# Tuning a minibinder against TsaE

The target is the tRNA threonylcarbamoyladenosine biosynthesis protein TsaE from the Patescibacteria group.

Target sequence: MRLKIIAGLEFGNRKSIWYYLFMDVVTKTIEETKKVAEKFLAELLSRKDEATLVALSGDLGSGKTTFVQQCAKIFGIESKVTSPTFVIMKKYPIPEFSKRSNLNALRFFVHIDAYRLKSGEELLKLNWQELISDPQNLIFIEWPENVMSVMTQNALQISFKSLDETKRRIVL

Starting binder sequence: QITLAEVLKKIKKLFKRLKKGENLAKILKEFMDLYEDFEEIAKAAGAGPDNDFVDEYYKIRREAKKFFRELIKKLKKQ

A model of the two together, with the target as the first chain:
């Protein structure tokens, strides 16, 4: 087999799996963002003694909220997931019929937007310690740089960048 | 079946071989086979493995990303 074919860029099915798993990814459509979200969730492991925290960084319009929306759709959450910029936090029950065995312990999908927060202390006032200590919670937080003091070392980092009106760069 | 600790050791060894410029095709095949074993271990763990398992799982993923980035860099130079 030629080296270029073996390299993971041209491996057919393996190329698509490795590319989304191991690289920063340029997406051109919402369907491509959905595929990235599907792979991310398929490889996510929940913890026994704390929530699963996913920190989403990137400028306004970079695709953070779209990624959260795709994750919510994959869980079968039928409510429209919109950025909670003004209310800070929204919590959605995960439907019981979700068949993702790797995430079966999760019960709540939590979406936080820290854009308007000045420090992690404001998040503590919103019962952050209870949220982060509950292993049933999957927490997506936008603008984590505004609340760095309460981010845990186990937070999963995803960064987003707008390349043009349709293209986004997602680094997992 | 191998453990996550053994997977981590093997990935680090593969990374060293990659940086030395050993046979890229052979190293990539060994990495892909090892990573498939890793994914089977993670799948078998199911929901709610202990925190030490989860910590090592994510450490292995980080090391695998480093390996893959280095591999791509070397392939672009060919």
């Amino acid at each position: 087999m030629r080296l270029k074919i073996i390299a993971g860029l041209e491996f057919g099915n393996r190329k698509s799996i490795w590319y989304y798993l191991f690289m920063d990814v340029v997406t051109k459509t919402i369907e491509e963002t959905k595929k990235v979200a599907e792979k991310f969730l398929a490889e996510l492991l929940s913890r026994k003694d704390e929530a699963t925290l996913v920190a989403l960084s990137g400028d306004l319009g970079s695709g953070k909220t779209t990624f959260v929306q795709q994750c919510a759709k994959i869980f079968g959450i039928e409510s429209k997931v919109t950025s909670p910029t003004f209310v800070i936090m929204k919590k959605y029950p995960i439907p019981e019929f979700s068949k993702r065995s790797n995430l079966n312990a999760l019960r709540f999908f939590v979406h936080i937007d820290a854009y308007r927060l000045k420090s992690g202390e404001e998040l503590l006032k919103l019962n952050w310690q209870e949220l982060i200590s509950d292993p049933q919670n999957l927490i997506f937080i936008e603008w984590p740089e505004n609340v760095m003091s309460v981010m845990t070392q186990n937070a999963l980092q995803i960064s987003f960048k707008s390349l043009d009106e349709t293209k986004r760069r997602i680094v997992l | 079946q191998i453990t996550l600790a053994e997977v981590l050791k093997k990935i680090k060894k593969l990374f060293k071989r990659l940086k030395k410029g050993e046979n890229l095709a052979k190293i990539l095949k060994e990495f892909m086979d090892l990573y498939e074993d890793f994914e089977e271990i993670a799948k078998a763990a199911g929901a709610g493995p202990d925190n030490d398992f989860v910590d090592e799982y994510y450490k292995i993923r980080r090391e695998a990303k480093k390996f893959f980035r280095e591999l791509i860099k070397k392939l672009k130079k060919q």

All structures and binding changes here are computer predictions, not measurements.

## 1. K10E + D50P + Y58Q

Binder Tyr58, in helix 3, hydrogen-bonds to the target's Leu45 backbone and packs against target Leu156. Binder Asp50 grazes target Lys48, while binder Lys10 has no steady partner. Compared with the reference (the best design so far), is the predicted effect on affinity positive, negative or null?

Result: Strongly negative. The variant has no reliable binding pose. Losing Tyr58 is a plausible cause, but the three swaps are not separated.

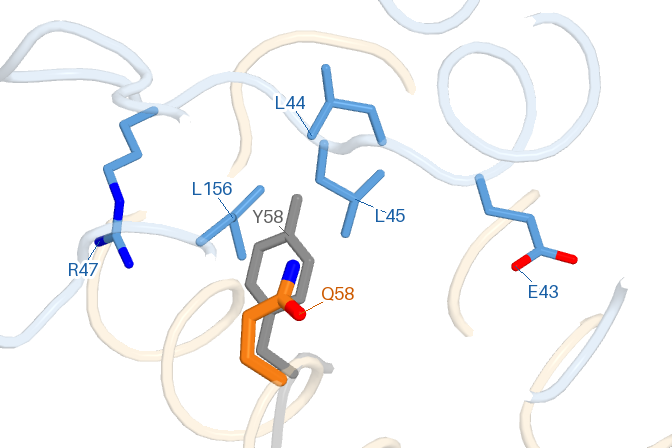
Y58Q near target Glu43, Leu45, Arg47 and Leu156, with the old side chain gray, the new one orange and target residues blue. In every panel, a dashed line is a polar contact in that particular model; only those that persist from model to model count as bonds in the text.

## 2. Y58Q

Now only binder Tyr58 changes, the residue linking target Leu45 and Leu156. Is this variant predicted to lose or gain affinity?

Result: It loses a great deal, again without a dependable pose. Glutamine can form hydrogen bonds, but probably lacks the reach and broad packing surface of tyrosine.

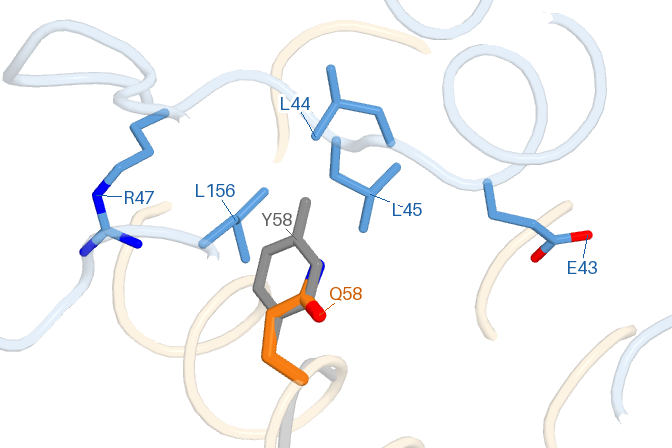
Y58Q among target Glu43, Leu44, Leu45, Arg47 and Leu156.

## 3. Y35K + A47G + Y58Q + R61K

Besides Tyr58, this changes binder Tyr35, which rests on target Leu21, binder Ala47, which touches target Asn104, and binder Arg61, which forms a salt bridge with target Glu43. Does it strengthen predicted binding?

Result: No, binding gets much weaker and the pose is uncertain. Y58Q does this by itself, so we learn little about the other swaps.

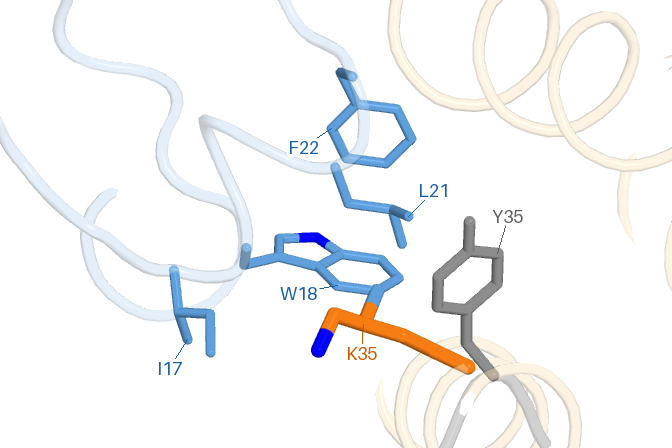
Y35K beside target Trp18, Leu21 and Phe22.

## 4. A25Y + F31L + M32V + I72M

Binder Met32, in helix 2, only brushes target Arg14. Binder Ala25 and Phe31 (helix 2) and Ile72 (helix 3) make no lasting contact. Is the predicted effect positive, negative or null?

Result: Positive, and this becomes the reference. The pose shifts, and all four new residues meet one target helix: Tyr25 packs on its Trp18, Leu31 on its Phe22, Val32 on its Trp18 and Leu21, and Met72 on its Lys15, Trp18 and Tyr19. Binder Leu28 also reaches target Trp18, and binder Glu39 meets target Lys39 and Glu43. Covering this largely nonpolar patch likely explains the gain, though no single swap can claim it.

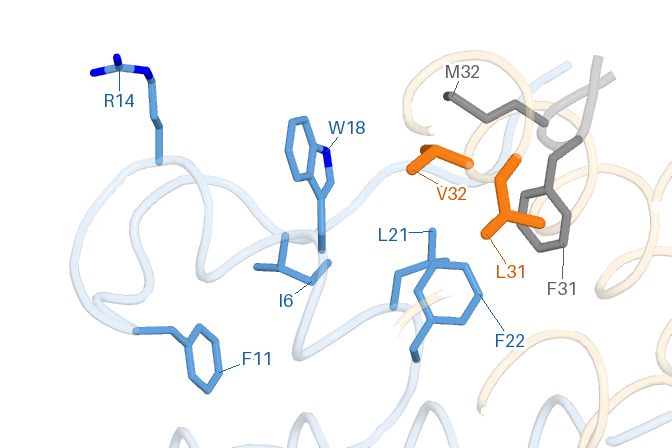
M32V and F31L near target Arg14, Trp18, Leu21 and Phe22.

## 5. R61N

In the new reference, binder Arg61 in helix 3 only lightly touches target Phe40, Glu43 and Leu172. Does predicted affinity fall or rise with asparagine?

Result: It falls sharply, with no convincing pose. Despite those faint contacts, a long, positive side chain may matter near the acidic target Glu43, and asparagine is short and neutral.

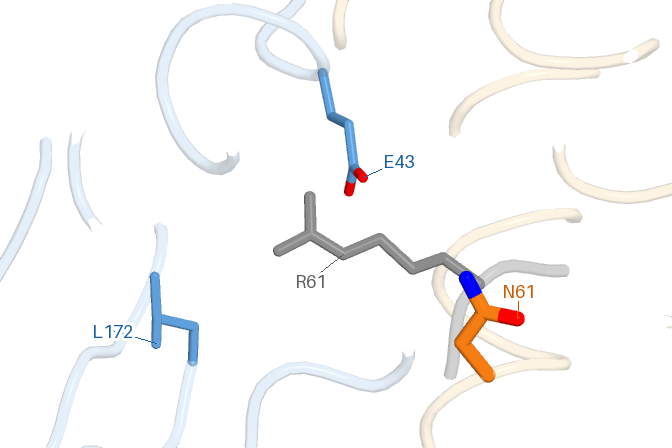
R61N, overlaid on the reference pose, with target Glu43 and Leu172.

## 6. V32I + Y58K + K76Y

Binder Val32 sits against target Trp18 and Leu21, binder Tyr58 holds target Leu45 and Leu156, and binder Lys76 skims target Tyr19. Do these swaps strengthen predicted binding?

Result: No, it weakens greatly and no pose is trustworthy. Removing the Tyr58 ring is the leading suspect given variant 2, but the other swaps may contribute.

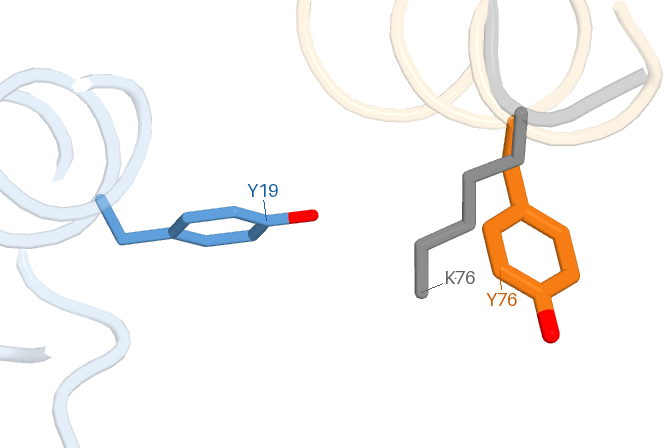
K76Y, overlaid on the reference pose, with target Tyr19.

## 7. Y35V

Binder Tyr35, in helix 2, packs against target Leu21 and Phe22. Is the predicted effect of valine positive, negative or null?

Result: Strongly negative. Val35 keeps target Leu21 but loses Phe22. Binder Met72 also lets go of target Lys15 and Tyr19, and binder Ala42 of target Leu45, although binder Pro49 gains a backbone hydrogen bond to target Lys48. Valine seems too small to fill the space, loosening the wider interface.

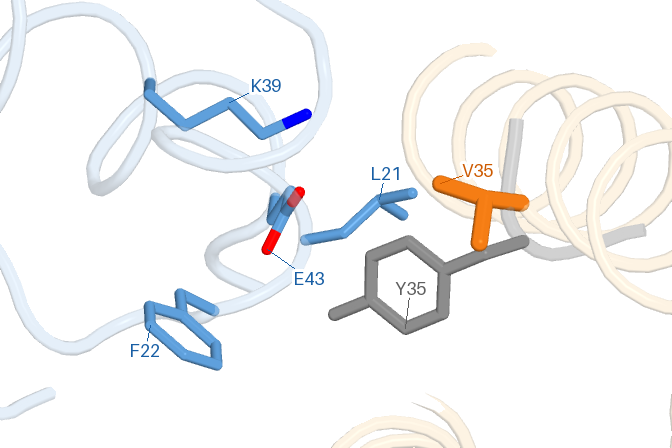
Y35V with target Leu21, Phe22, Lys39 and Glu43.

## 8. L28Y + A45V + D55G + R69I

Binder Leu28 contacts target Trp18, and binder Asp55 pairs with target Arg47. Binder Ala45 grazes target Leu45, as binder Arg69 does target Asp24 and Val171. Is affinity predicted to be lost or gained?

Result: Much is lost, and the pose is unresolved. Glycine removes a salt bridge and tends to destabilize helices, while tyrosine might crowd target Trp18. Neither explanation is tested separately.

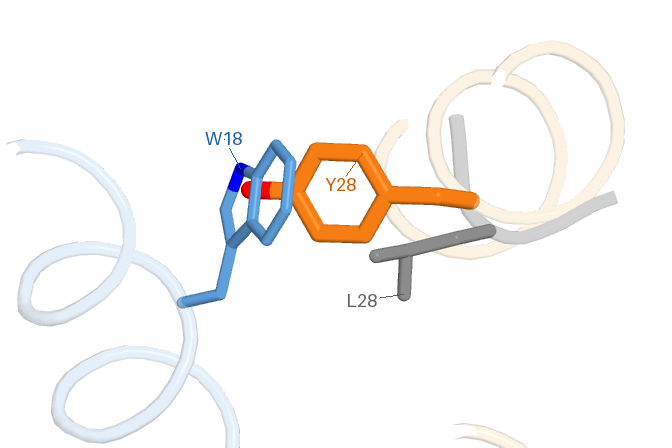
L28Y, overlaid on the reference pose, with target Trp18.

## 9. L31I

Binder Leu31, in helix 2, leans on target Phe22. Does its isomer isoleucine strengthen predicted binding?

Result: No, binding is far weaker, with no credible pose. Isoleucine branches closer to the backbone, which may disturb the helix or its fit against target Phe22. Being equally hydrophobic appears not to be enough.

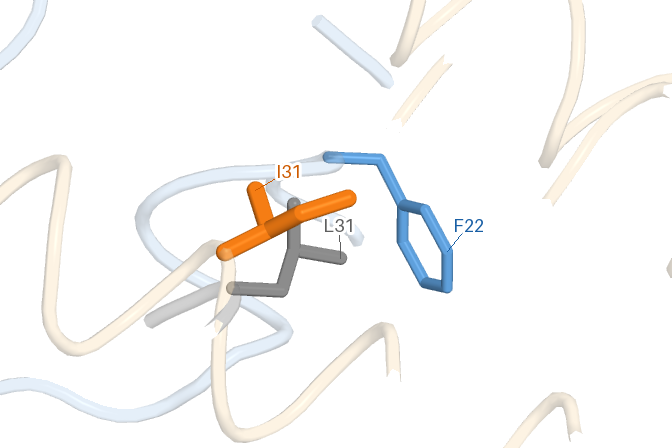
L31I next to target Phe22.

## 10. R61K

Binder Arg61 still makes only glancing contact with target Phe40, Glu43 and Leu172. Is the predicted effect of lysine positive, negative or null?

Result: Positive, so R61K joins the reference. Lys61 forms a salt bridge with target Glu43, and the backbone of binder Gly48 gains a hydrogen bond to target Lys48. Lysine apparently places its charge better than arginine in this pose. The same swap was present in variant 3, where its companions may have masked any benefit.

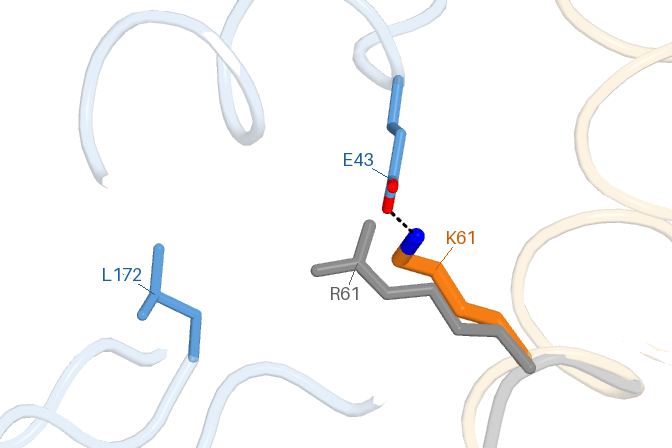
R61K with target Glu43 and Leu172.

## 11. E36R + G46M + F53L + D55Y

Binder Phe53 packs against target Leu45, and binder Asp55 bridges to target Arg47. Binder Glu36 brushes target Arg2 and Leu3, and the binder's loop residue Gly46 brushes target Leu45, Ser101 and Asn102. Does the variant lose or gain predicted affinity?

Result: It loses heavily, and its placement is uncertain. Possible causes include the missing salt bridge, repulsion from target Arg2 and added bulk in the loop.

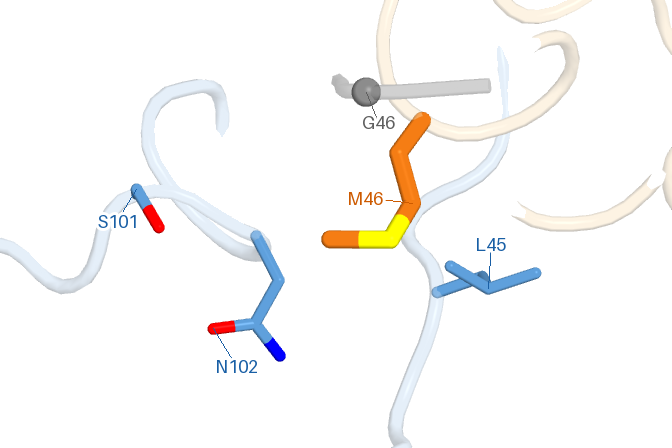
G46M near target Leu45, Ser101 and Asn102.

## 12. E36D + E40M + F53W + K65T

Binder Lys65 lies against target Phe22 and hydrogen-bonds to the target's Leu172 backbone. Binder Phe53 touches target Leu45, binder Glu36 skims target Arg2 and Leu3, and binder Glu40 has no regular partner. Is binding predicted to strengthen?

Result: No, it weakens greatly, leaving no reliable pose. Threonine is probably too short to replace Lys65, and tryptophan may be too bulky at 53, but the cause is not isolated.

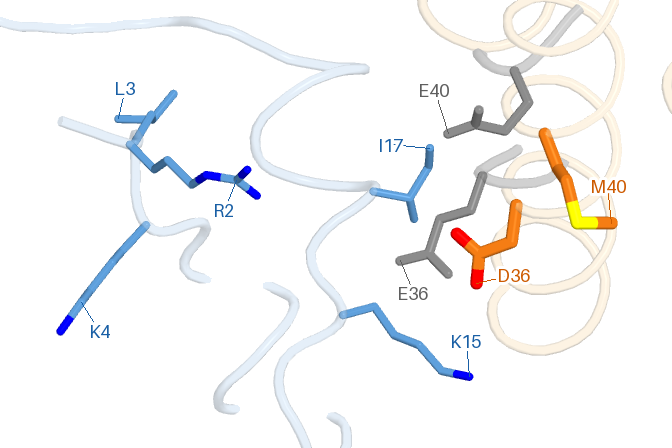
E36D and E40M near target Arg2, Leu3, Lys4, Lys15 and Ile17.

## 13. A47E + D50G + Y57F + M72L

In the binder's loop, Ala47 shares a backbone hydrogen bond with target Ser101 and touches target Asn104, while Asp50 grazes target Lys48. Binder Tyr57 hydrogen-bonds to the target's Glu43 backbone and contacts target Leu45. Binder Met72 rests on target Lys15 and Tyr19. Is the predicted effect positive, negative or null?

Result: Strongly negative, with no dependable pose. The loop swaps may alter its shape, or leucine may lack methionine's reach; this variant cannot tell us which swap matters.

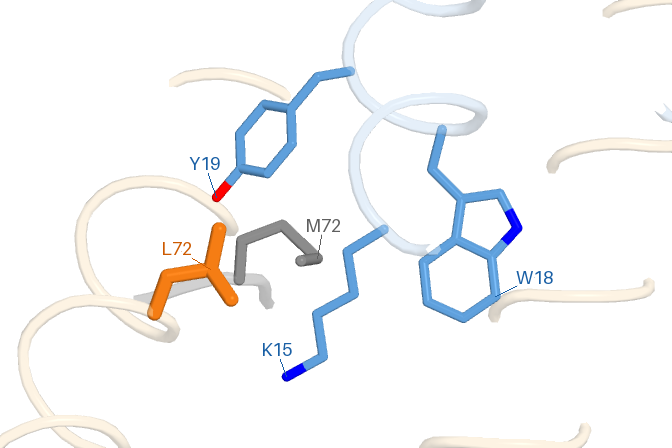
M72L, overlaid on the reference pose, with target Lys15, Trp18 and Tyr19.

## 14. V32F + Y35H + D55F + F68I

Binder Val32, Tyr35 and Phe68 together cover target Trp18, Tyr19, Leu21 and Phe22, while binder Asp55 pairs with target Arg47. Does predicted affinity drop or climb?

Result: It drops steeply, and no convincing pose emerges. Reshaping three packing residues while removing a salt bridge probably disrupts too much at once.

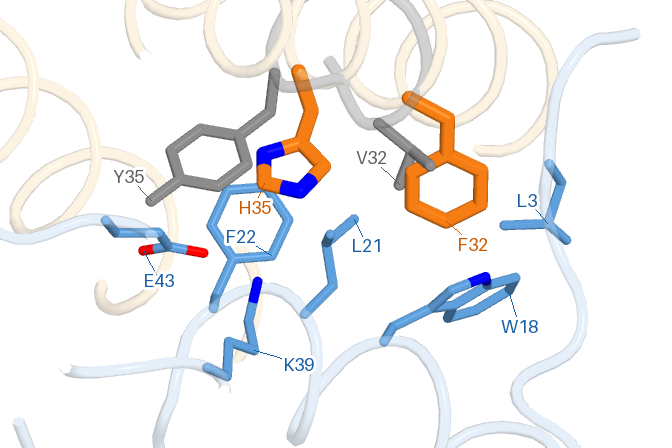
V32F and Y35H around target Trp18, Leu21 and Phe22.

## 15. K29D + A42G + Y57F

Binder Lys29 has no steady contact, and binder Ala42 just reaches target Leu45. Binder Tyr57 packs on that leucine and bonds to the target's Glu43 backbone. Do the swaps strengthen predicted binding?

Result: No, it stays about the same, and the reference stands. Asp29 gains a salt bridge to target Arg14, Gly42 still grazes target Leu45, and Phe57 keeps its packing without the hydrogen bond. Elsewhere, binder Leu75 meets target Lys15, binder Gly48 trades target Lys48 for Ser46, and binder Asn51 releases target Asp49. The Tyr57 hydroxyl may be dispensable, or gains may offset losses.

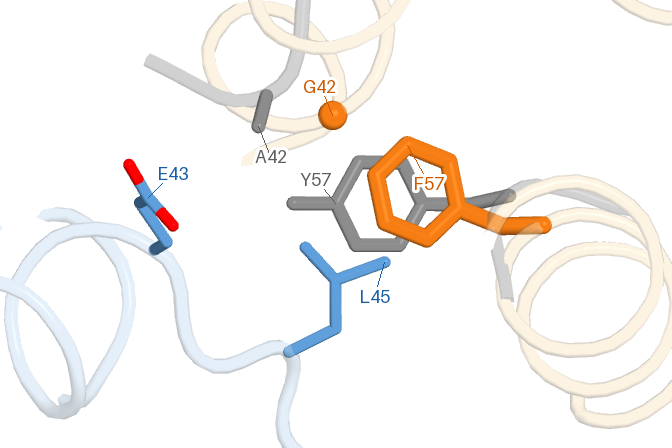
Y57F and A42G beside target Glu43 and Leu45.

## 16. D50E

Binder Asp50, in the loop, makes slight contact with target Lys48. Is the predicted effect of the longer glutamate positive, negative or null?

Result: Strongly negative. Glu50 does form a salt bridge with target Lys48, but the pose shifts: binder Tyr25 leaves target Trp18, and binder Leu31 and Tyr35 leave target Phe22. One exposed charge pair seems poor compensation for that aromatic packing.

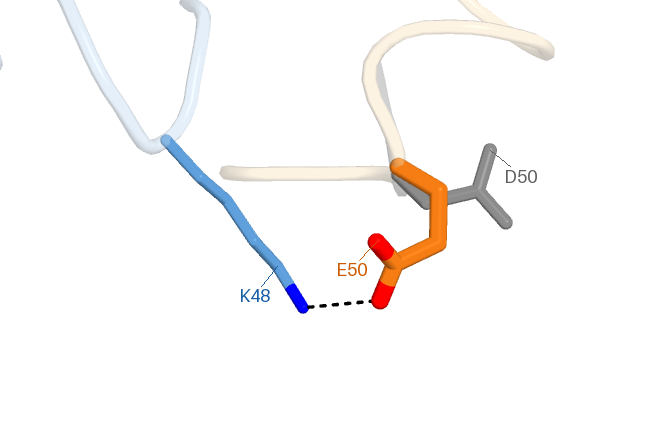
D50E with target Lys48.

## 17. E39L + G48A + K76E

Binder Glu39 forms a salt bridge with target Lys39 but also presses against the like-charged target Glu43. The backbone of binder Gly48 bonds to target Lys48, and binder Lys76 skims target Tyr19. Is the variant predicted to lose or gain affinity?

Result: It gains, and all three swaps are kept. Leu39 packs on target Glu43, Ala48 packs on target Lys48, and Glu76 hydrogen-bonds to target Tyr19. Relief of charge repulsion may outweigh the lost salt bridge, but the credit belongs to the set.

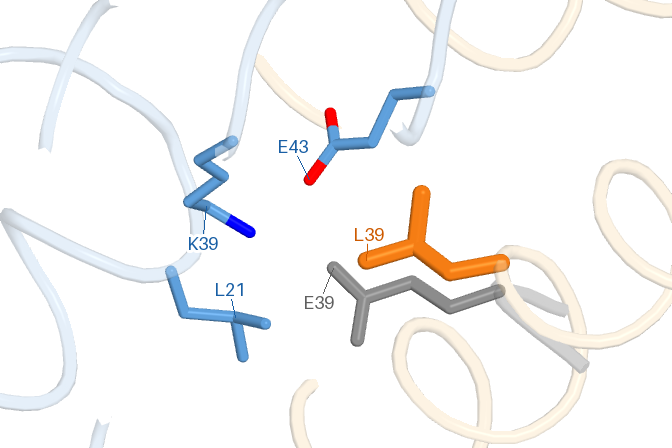
E39L among target Leu21, Lys39 and Glu43.

## What this target wants

The best design carries A25Y + F31L + M32V + E39L + G48A + R61K + I72M + K76E. It is predicted to bind far better than the start, with a confidently modelled interface.

Final binder sequence: QITLAEVLKKIKKLFKRLKKGENLYKILKELVDLYEDFLEIAKAAGAAPDNDFVDEYYKIKREAKKFFRELMKKLEKQ

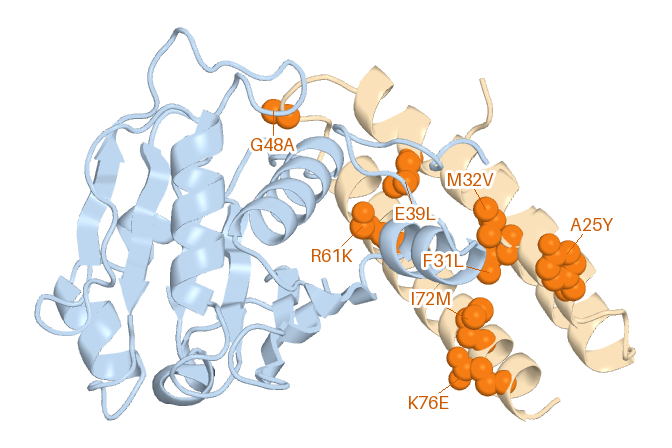
The final complex, with the target pale blue, the binder pale orange and side chains that differ from the start as orange spheres.

The predictions favor close nonpolar packing over target Trp18, Tyr19, Leu21 and Phe22. Binder Tyr25, Leu28, Leu31, Val32, Tyr35, Phe68 and Met72 supply it. Single swaps support leucine over isoleucine at 31 and a large ring over valine at 35.

They also favor a second cluster around target Leu45, made of binder Phe53, Val54, an aromatic residue at 57 and Tyr58, which also reaches target Leu156. Near target Glu43, they prefer lysine at binder position 61 and, less certainly, a neutral residue at 39. Binder Asp55, paired with target Arg47, and binder Lys65, bonded to the target's Leu172 backbone, look worth keeping, though neither is changed alone.

The predictions argue against replacing the binder's Tyr58 ring, putting a short neutral residue at 61, or lengthening Asp50 to win a salt bridge at the expense of packing on the target's aromatic helix.